Engineer: The target is a YybH family protein from Gemmatimonas sp. UBA7669. Its site lies mostly on strands, faced by two helices of a 71-residue minibinder.

Target sequence: MTQAIRALFAAAERGDMAALDSLYAGDSLIVMEGAGINRGWTDYRDHHLAPELKEFRNFRYRPFEIEARVSGTMAWANFRYALMADLPDRKVDAVGRGTAILERRGNRWIVRLTHTASRARRAGDPPMP

Starting binder: SDYYEENFEKQRNALLSYFIENLDSVDIEEFFEALDLLVKADFGEDQEKDSKKFEKIMKKNYGKDWRELLR

Predicted structure:
Amino acid sequence: MTQAIRALFAAAERGDMAALDSLYAGDSLIVMEGAGINRGWTDYRDHHLAPELKEFRNFRYRPFEIEARVSGTMAWANFRYALMADLPDRKVDAVGRGTAILERRGNRWIVRLTHTASRARRAGDPPMP
Amino acid sequence: SDYYEENFEKQRNALLSYFIENLDSVDIEEFFEALDLLVKADFGEDQEKDSKKFEKIMKKNYGKDWRELLR
Repeated sequence: MTQAIRALFAAAERGDMAALDSLYAGDSLIVMEGAGINRGWTDYRDHHLAPELKEFRNFRYRPFEIEARVSGTMAWANFRYALMADLPDRKVDAVGRGTAILERRGNRWIVRLTHTASRARRAGDPPMP
Repeated sequence: SDYYEENFEKQRNALLSYFIENLDSVDIEEFFEALDLLVKADFGEDQEKDSKKFEKIMKKNYGKDWRELLR
């Protein structure tokens, strides 16, 4: 299960949309980033994720302190993460916390729901892993 | 970790477990609102405000004994 979270972040970091397509639930996916709620993978991908990945330069997106628990065919994961990127008009250097709800499908764990929240890095925050 | 980090982690893990065990009956938007407030109470900009909001919404959605859901 922690490998599903690591794979998700790695695929996003390298802009691998085919890998991301295989890791997310399709129409049933729900993504919450801050106060925003996105329903369905296609909508999230096309209106949020792909545009951001297209603009990011020197993008680093890495999880750490991953904890997970399984209950039947469902699981939760929680983690911290770091995000660095260059945008045309500013630099992003953030730390955050995330959670995911996953469903077992065959020998894979598919992400059904996520929540992330981040803020600018402060003194004392963990370094980019 | 210190007491506040330990309490946050226990509450978050219990909330997540409650959700996956009750997936068919839990309102997803209410769950995410609660989760977002709980996370922000731990590391956000106005932790005390978000902690009070978290408690208020848990009481609204699950009743005055909402802490029993998170045991």

Analyst: These binders have never been made or assayed, so every structure and outcome is computed. Each mutant is compared with its parent, the best design so far.

Engineer: Would changing the binder's phenylalanine 8 to leucine, in helix 1, alter predicted binding?

Analyst: Essentially no. Leucine gives up the ring's contact with target Arg97, and binder Arg12 loses its bonds to target Glu67 and Asn78, at no evident cost. The parent stays.

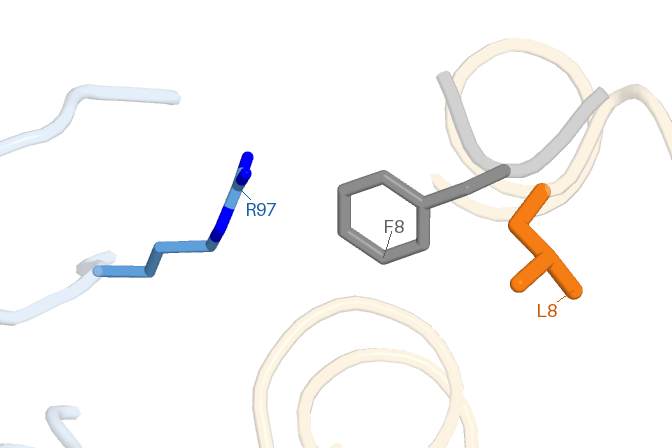
Phenylalanine 8 to leucine beside target Arg97, with the old side chain gray, the new orange and target residues blue. In every panel, a dashed line is a polar contact in that particular model; some don't hold up in repeat predictions, and the text doesn't count them.

Engineer: Where does leucine 23 to phenylalanine, in the loop between the helices, land?

Analyst: Above the parent in the predictions, so it carries forward. The ring keeps target Met74 and also reaches Arg112, probably covering more surface.

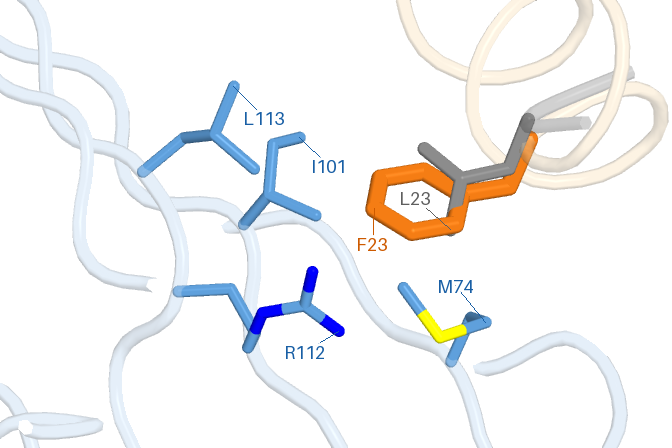
Leucine 23 to phenylalanine near target Met74 and Arg112.

Engineer: Tell me plainly whether leucine 35 to alanine with phenylalanine 43 to tryptophan, both in helix 2, helps or harms.

Analyst: It harms predicted binding greatly. Leucine rests against target Thr99 and His115, whereas alanine only grazes His115. Tryptophan loses target Arg97 and a backbone hydrogen bond to Arg119. Either replacement could be responsible.

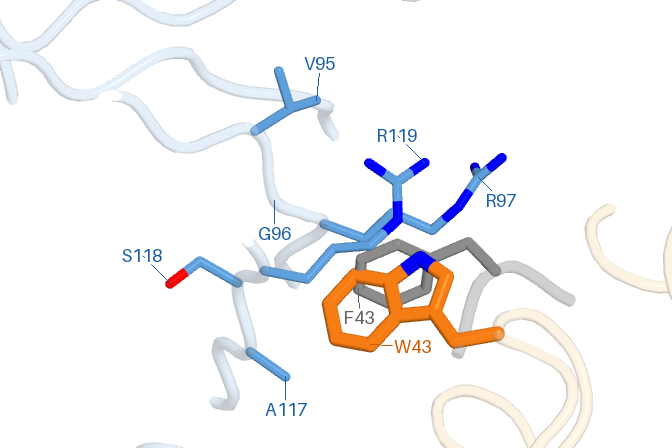
Phenylalanine 43 to tryptophan near target Arg97 and Arg119.

Engineer: Would phenylalanine 23 to tyrosine bind any differently?

Analyst: No, it is predicted to bind about the same. Tyrosine adds contact with target Ile101 and a hydrogen bond to Arg112, which may only repay the hydroxyl's lost bonds to water. Phenylalanine stays.

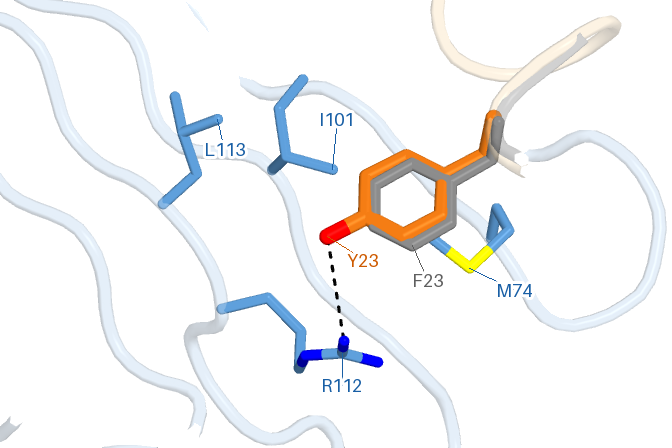
Phenylalanine 23 to tyrosine near target Met74, Ile101 and Arg112.

Engineer: How does leucine 35 to arginine compare with the parent?

Analyst: It is predicted to fall far below it. The mutant has no reliable placement, but a charge is plausibly unwelcome where leucine covers target Thr99 and His115.

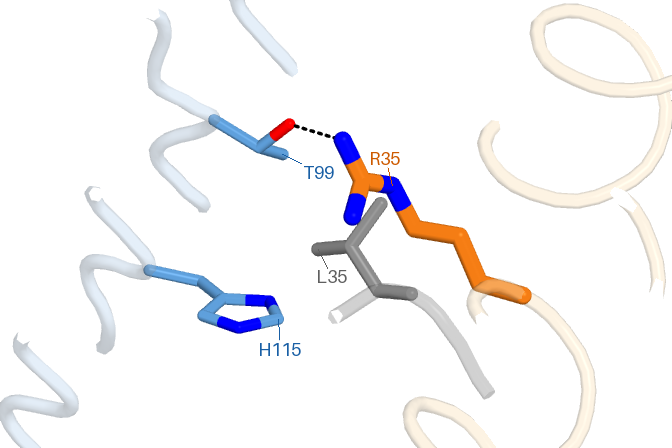
Leucine 35 to arginine near target Thr99 and His115.

Engineer: Does arginine 12 to histidine, in helix 1, help or harm?

Analyst: It harms modelled binding. Histidine removes a positive charge near target Arg97 and hydrogen-bonds to Thr99, but loses the salt bridge to target Glu67. That bridge seems to be worth more.

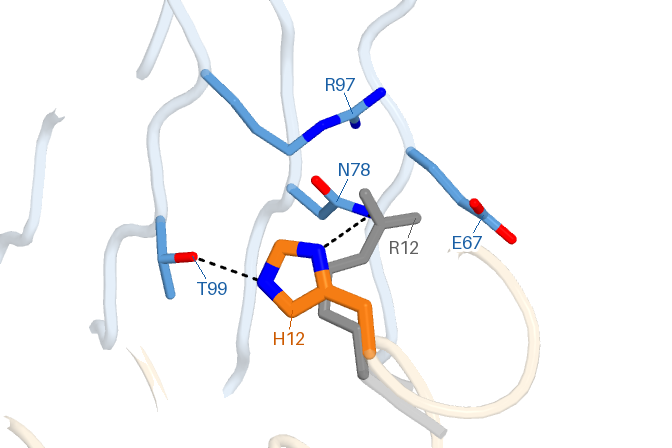
Arginine 12 to histidine among target Glu67, Asn78, Arg97 and Thr99.

Engineer: Would phenylalanine 19 to tyrosine with isoleucine 20 to asparagine, late in helix 1, bind differently?

Analyst: Yes, far more weakly by prediction, with no dependable pose. In the parent, these residues cover a largely nonpolar target patch including Met74, Trp76, Ile101 and Leu113. Polar groups probably suit it poorly, though the two effects cannot be separated.

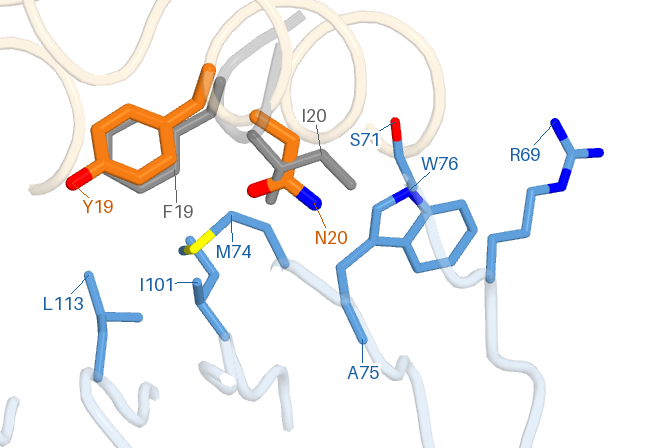
Phenylalanine 19 to tyrosine and isoleucine 20 to asparagine near target Met74, Trp76 and Ile101.

Engineer: Where does glutamate 29 to arginine with leucine 35 to lysine, both in helix 2, land?

Analyst: Far below the parent, as computed. Binder Arg29 loses glutamate's salt bridge to target Arg39 and finds no lasting partner. Lysine hydrogen-bonds to target Thr99 and His115, but burying its charge may be costly, as with arginine there.

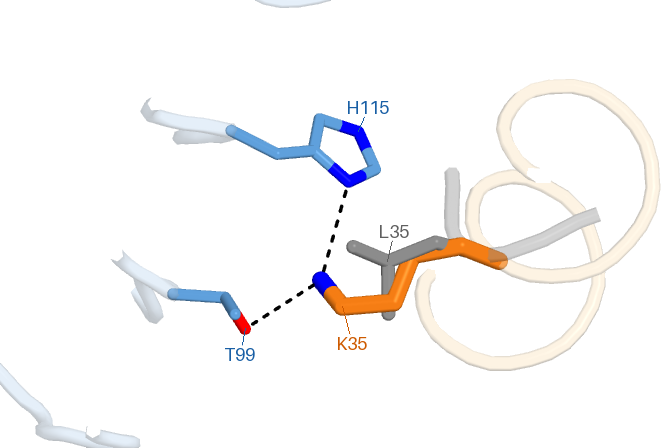
Leucine 35 to lysine near target Thr99 and His115.

Engineer: Is phenylalanine 8 to leucine with aspartate 36 to leucine a help or a harm?

Analyst: A large predicted harm. Binder Leu8 again loses target Arg97. In helix 2, Leu36 loses target Met32 and the hydrogen bond to His115, while binder Phe32 sheds packing. Since Leu8 alone changes little in the starting design, losing aspartate is the likelier cause.

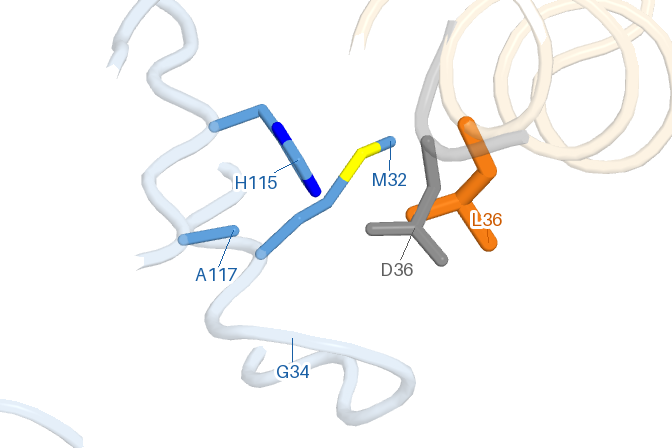
Aspartate 36 to leucine near target Met32 and His115.

Engineer: Would glutamate 29 to tyrosine with phenylalanine 32 to glutamine make a difference?

Analyst: Essentially none is predicted, so the parent stays. Tyrosine trades the salt bridge with target Arg39 for a hydrogen bond. Glutamine leaves target Ile30, Leu113 and His115 but bonds to the backbone of the target's loop at Gly34 and Ala35, perhaps compensating.

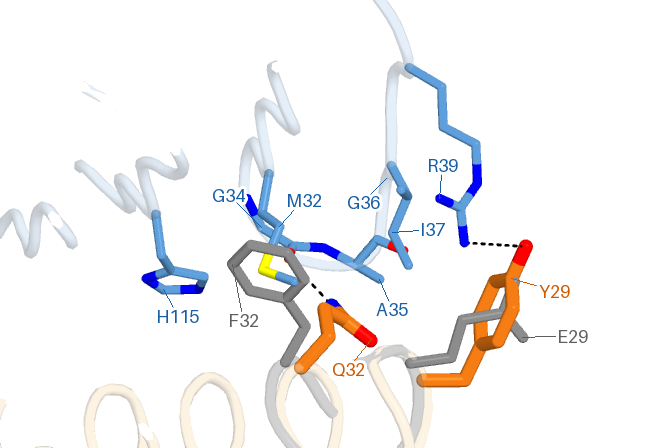
Glutamate 29 to tyrosine and phenylalanine 32 to glutamine near target Gly34, Ala35 and Arg39.

Engineer: Where do serine 17 to aspartate, isoleucine 20 to leucine and leucine 35 to phenylalanine land together?

Analyst: Above the parent in predicted binding, and all three carry forward. In helix 1, Asp17 keeps serine's hydrogen bond to target Trp76 and adds a salt bridge to target Arg69. Binder Leu20 and Phe35 retain their predecessors' partners. The bridge is a plausible explanation, but a better nonpolar fit could contribute.

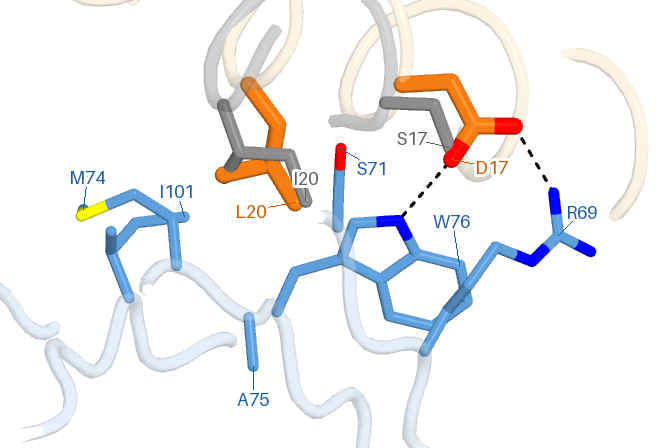
Serine 17 to aspartate and isoleucine 20 to leucine near target Arg69, Met74 and Trp76.

Engineer: Plainly, does lysine 40 to asparagine, in helix 2, help or harm?

Analyst: It harms computed binding. Lysine only brushes target Gly34 and Ala35, and asparagine scarcely reaches target Ala117, so the contacts do not explain the loss.

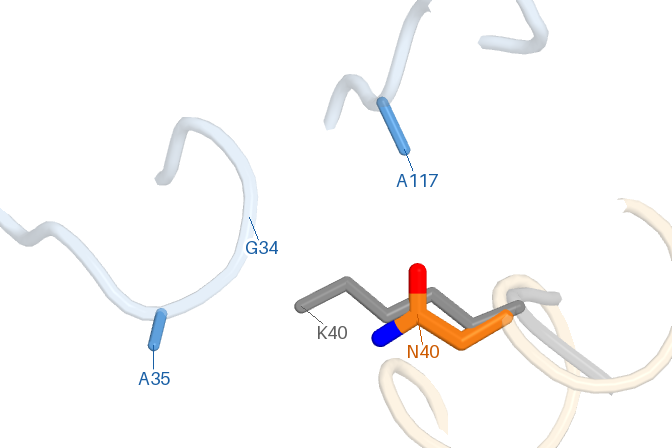
Lysine 40 to asparagine near target Gly34, Ala35 and Ala117.

Engineer: Would asparagine 13 to lysine, phenylalanine 32 to leucine and phenylalanine 43 to methionine change binding?

Analyst: Yes, it is expected to weaken. Binder Lys13 swaps hydrogen bonds to target Glu67 and Asn78 for a Glu67 salt bridge, while binder Arg12 loses its own, suggesting competition. Leucine trades target Ile101 for Ile37, and methionine leaves target Val95 and Gly96 for Ala117 and Arg122. No single cause is isolated.

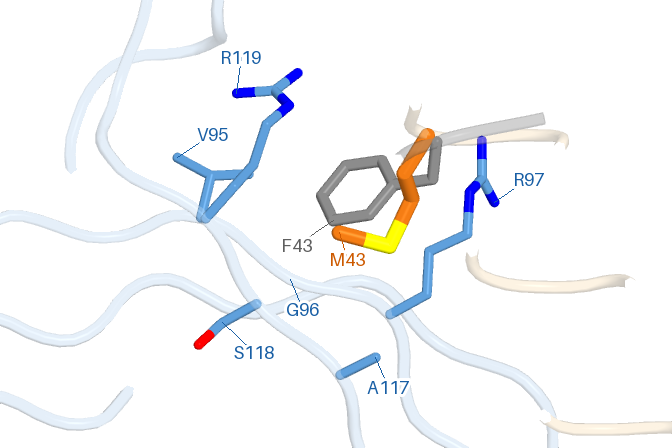
Phenylalanine 43 to methionine near target Val95, Gly96 and Arg97.

Engineer: Where does a mutant with phenylalanine 35 to leucine, valine 39 to threonine and phenylalanine 43 to methionine stand?

Analyst: Below the parent, by prediction. Leucine keeps target Thr99 and His115, but the more polar threonine loses His115, and methionine slips off target Val95, Gly96 and Arg97. Thinner packing along helix 2 may explain it.

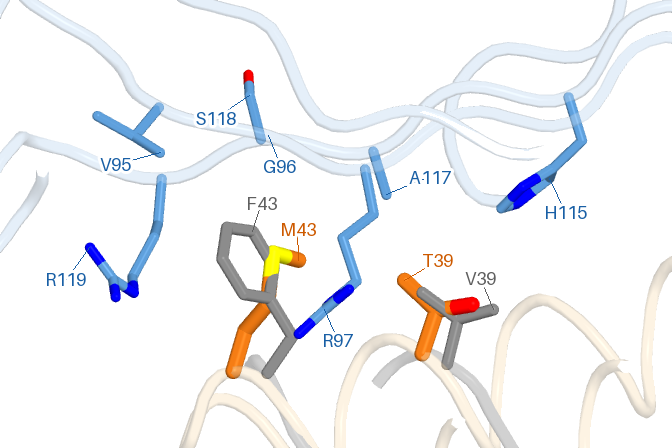
Valine 39 to threonine and phenylalanine 43 to methionine near target Arg97, His115 and Arg119.

Engineer: Tell me whether phenylalanine 23 to methionine with aspartate 42 to serine helps or harms.

Analyst: It helps predicted binding, and this becomes the parent. Methionine keeps target Met74, while serine, late in helix 2, gives up a salt bridge to target Arg97. Binder Ile28 and Glu29 gain packing against target Leu113 and Ile30 respectively, but other contacts vanish, leaving the reason unclear.

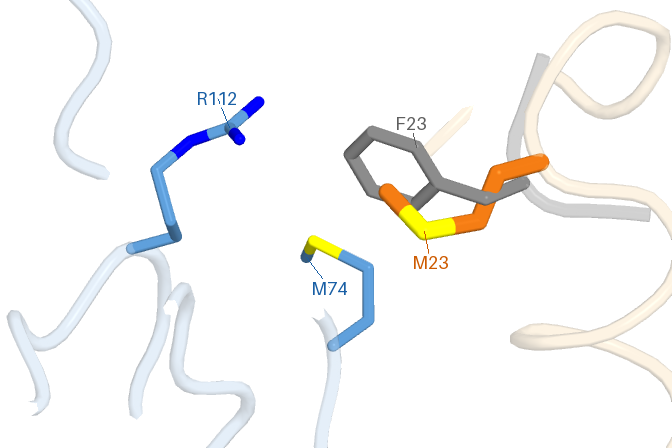
Phenylalanine 23 to methionine near target Met74 and Arg112.

Engineer: Would arginine 12 to phenylalanine bind any differently?

Analyst: Yes, far more weakly as modelled, and its placement is uncertain. A neutral ring cannot form arginine's salt bridge to target Glu67, which fits the histidine result.

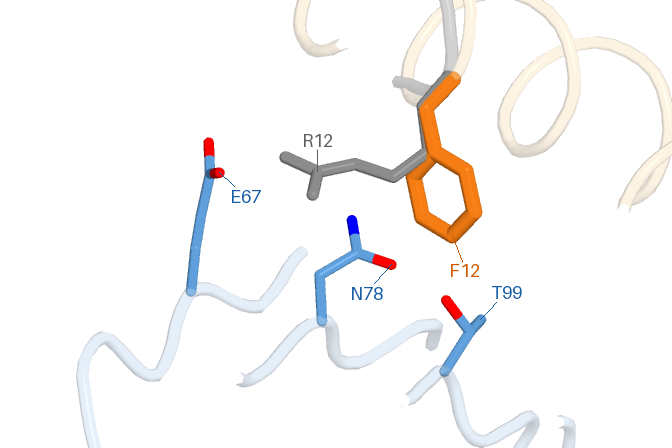
Arginine 12 to phenylalanine, laid onto the parent's pose, near target Glu67, Asn78 and Thr99.

Engineer: Where do phenylalanine 32 to glutamine, aspartate 36 to leucine and phenylalanine 43 to methionine land?

Analyst: Below the parent in the predictions. The binder shifts: glutamine leaves target Ile101 and bonds to Ser28 and Arg112, leucine abandons target His115 for nonpolar neighbours, and methionine sits by target Gly34 and Ala35 instead of Arg97. Binder Arg12 also loses its salt bridge, so the cost may be spread across both helices.

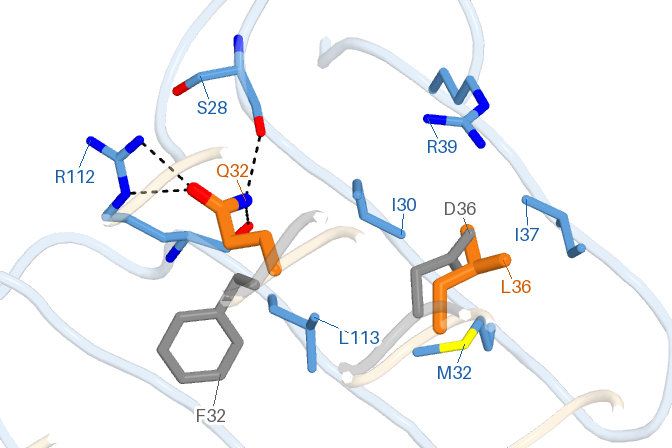
Phenylalanine 32 to glutamine and aspartate 36 to leucine near target Ile30, Met32 and Arg112, with the parent laid onto the new pose.

Engineer: Which design is best overall?

Analyst: The one carrying Asp17, Leu20, Met23, Phe35 and Ser42. It is predicted to bind far better than the start, with a confidently modelled interface.

Its sequence: SDYYEENFEKQRNALLDYFLENMDSVDIEEFFEAFDLLVKASFGEDQEKDSKKFEKIMKKNYGKDWRELLR

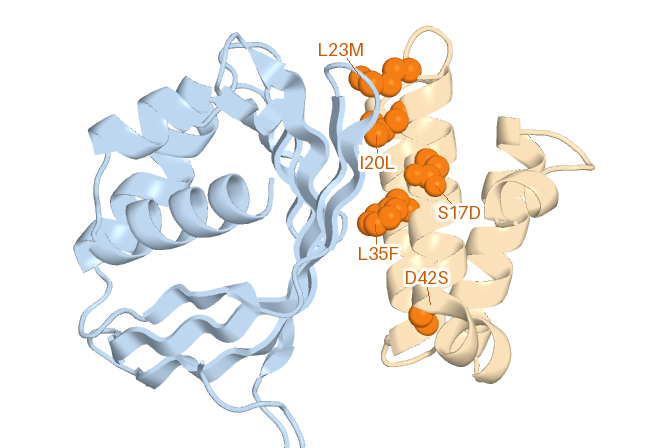
The final complex, with the target pale blue, the binder pale orange and side chains that differ from the start as orange spheres.

Engineer: What does this target want from a binder?

Analyst: The predictions favor nonpolar packing bordered by matched polar groups. Binder Leu16, Phe19, Leu20 and Met23 cover the target patch around Met74, Trp76 and Ile101. Beside it, binder Arg12 pairs with target Glu67, binder Asn13 hydrogen-bonds to Glu67 and Asn78, and binder Asp17 pairs with target Arg69.

On helix 2, they favor leucine or phenylalanine at 35 against target Thr99 and His115 and, on evidence from combined replacements, a hydrogen-bonding Asp36 with nonpolar Val39 and Phe43. Binder positions 29 and 32 tolerate tyrosine and glutamine together. The predictions argue against replacing binder Arg12, putting a positive charge at 35 or asparagine at 40 and, less certainly, making 19 and 20 more polar.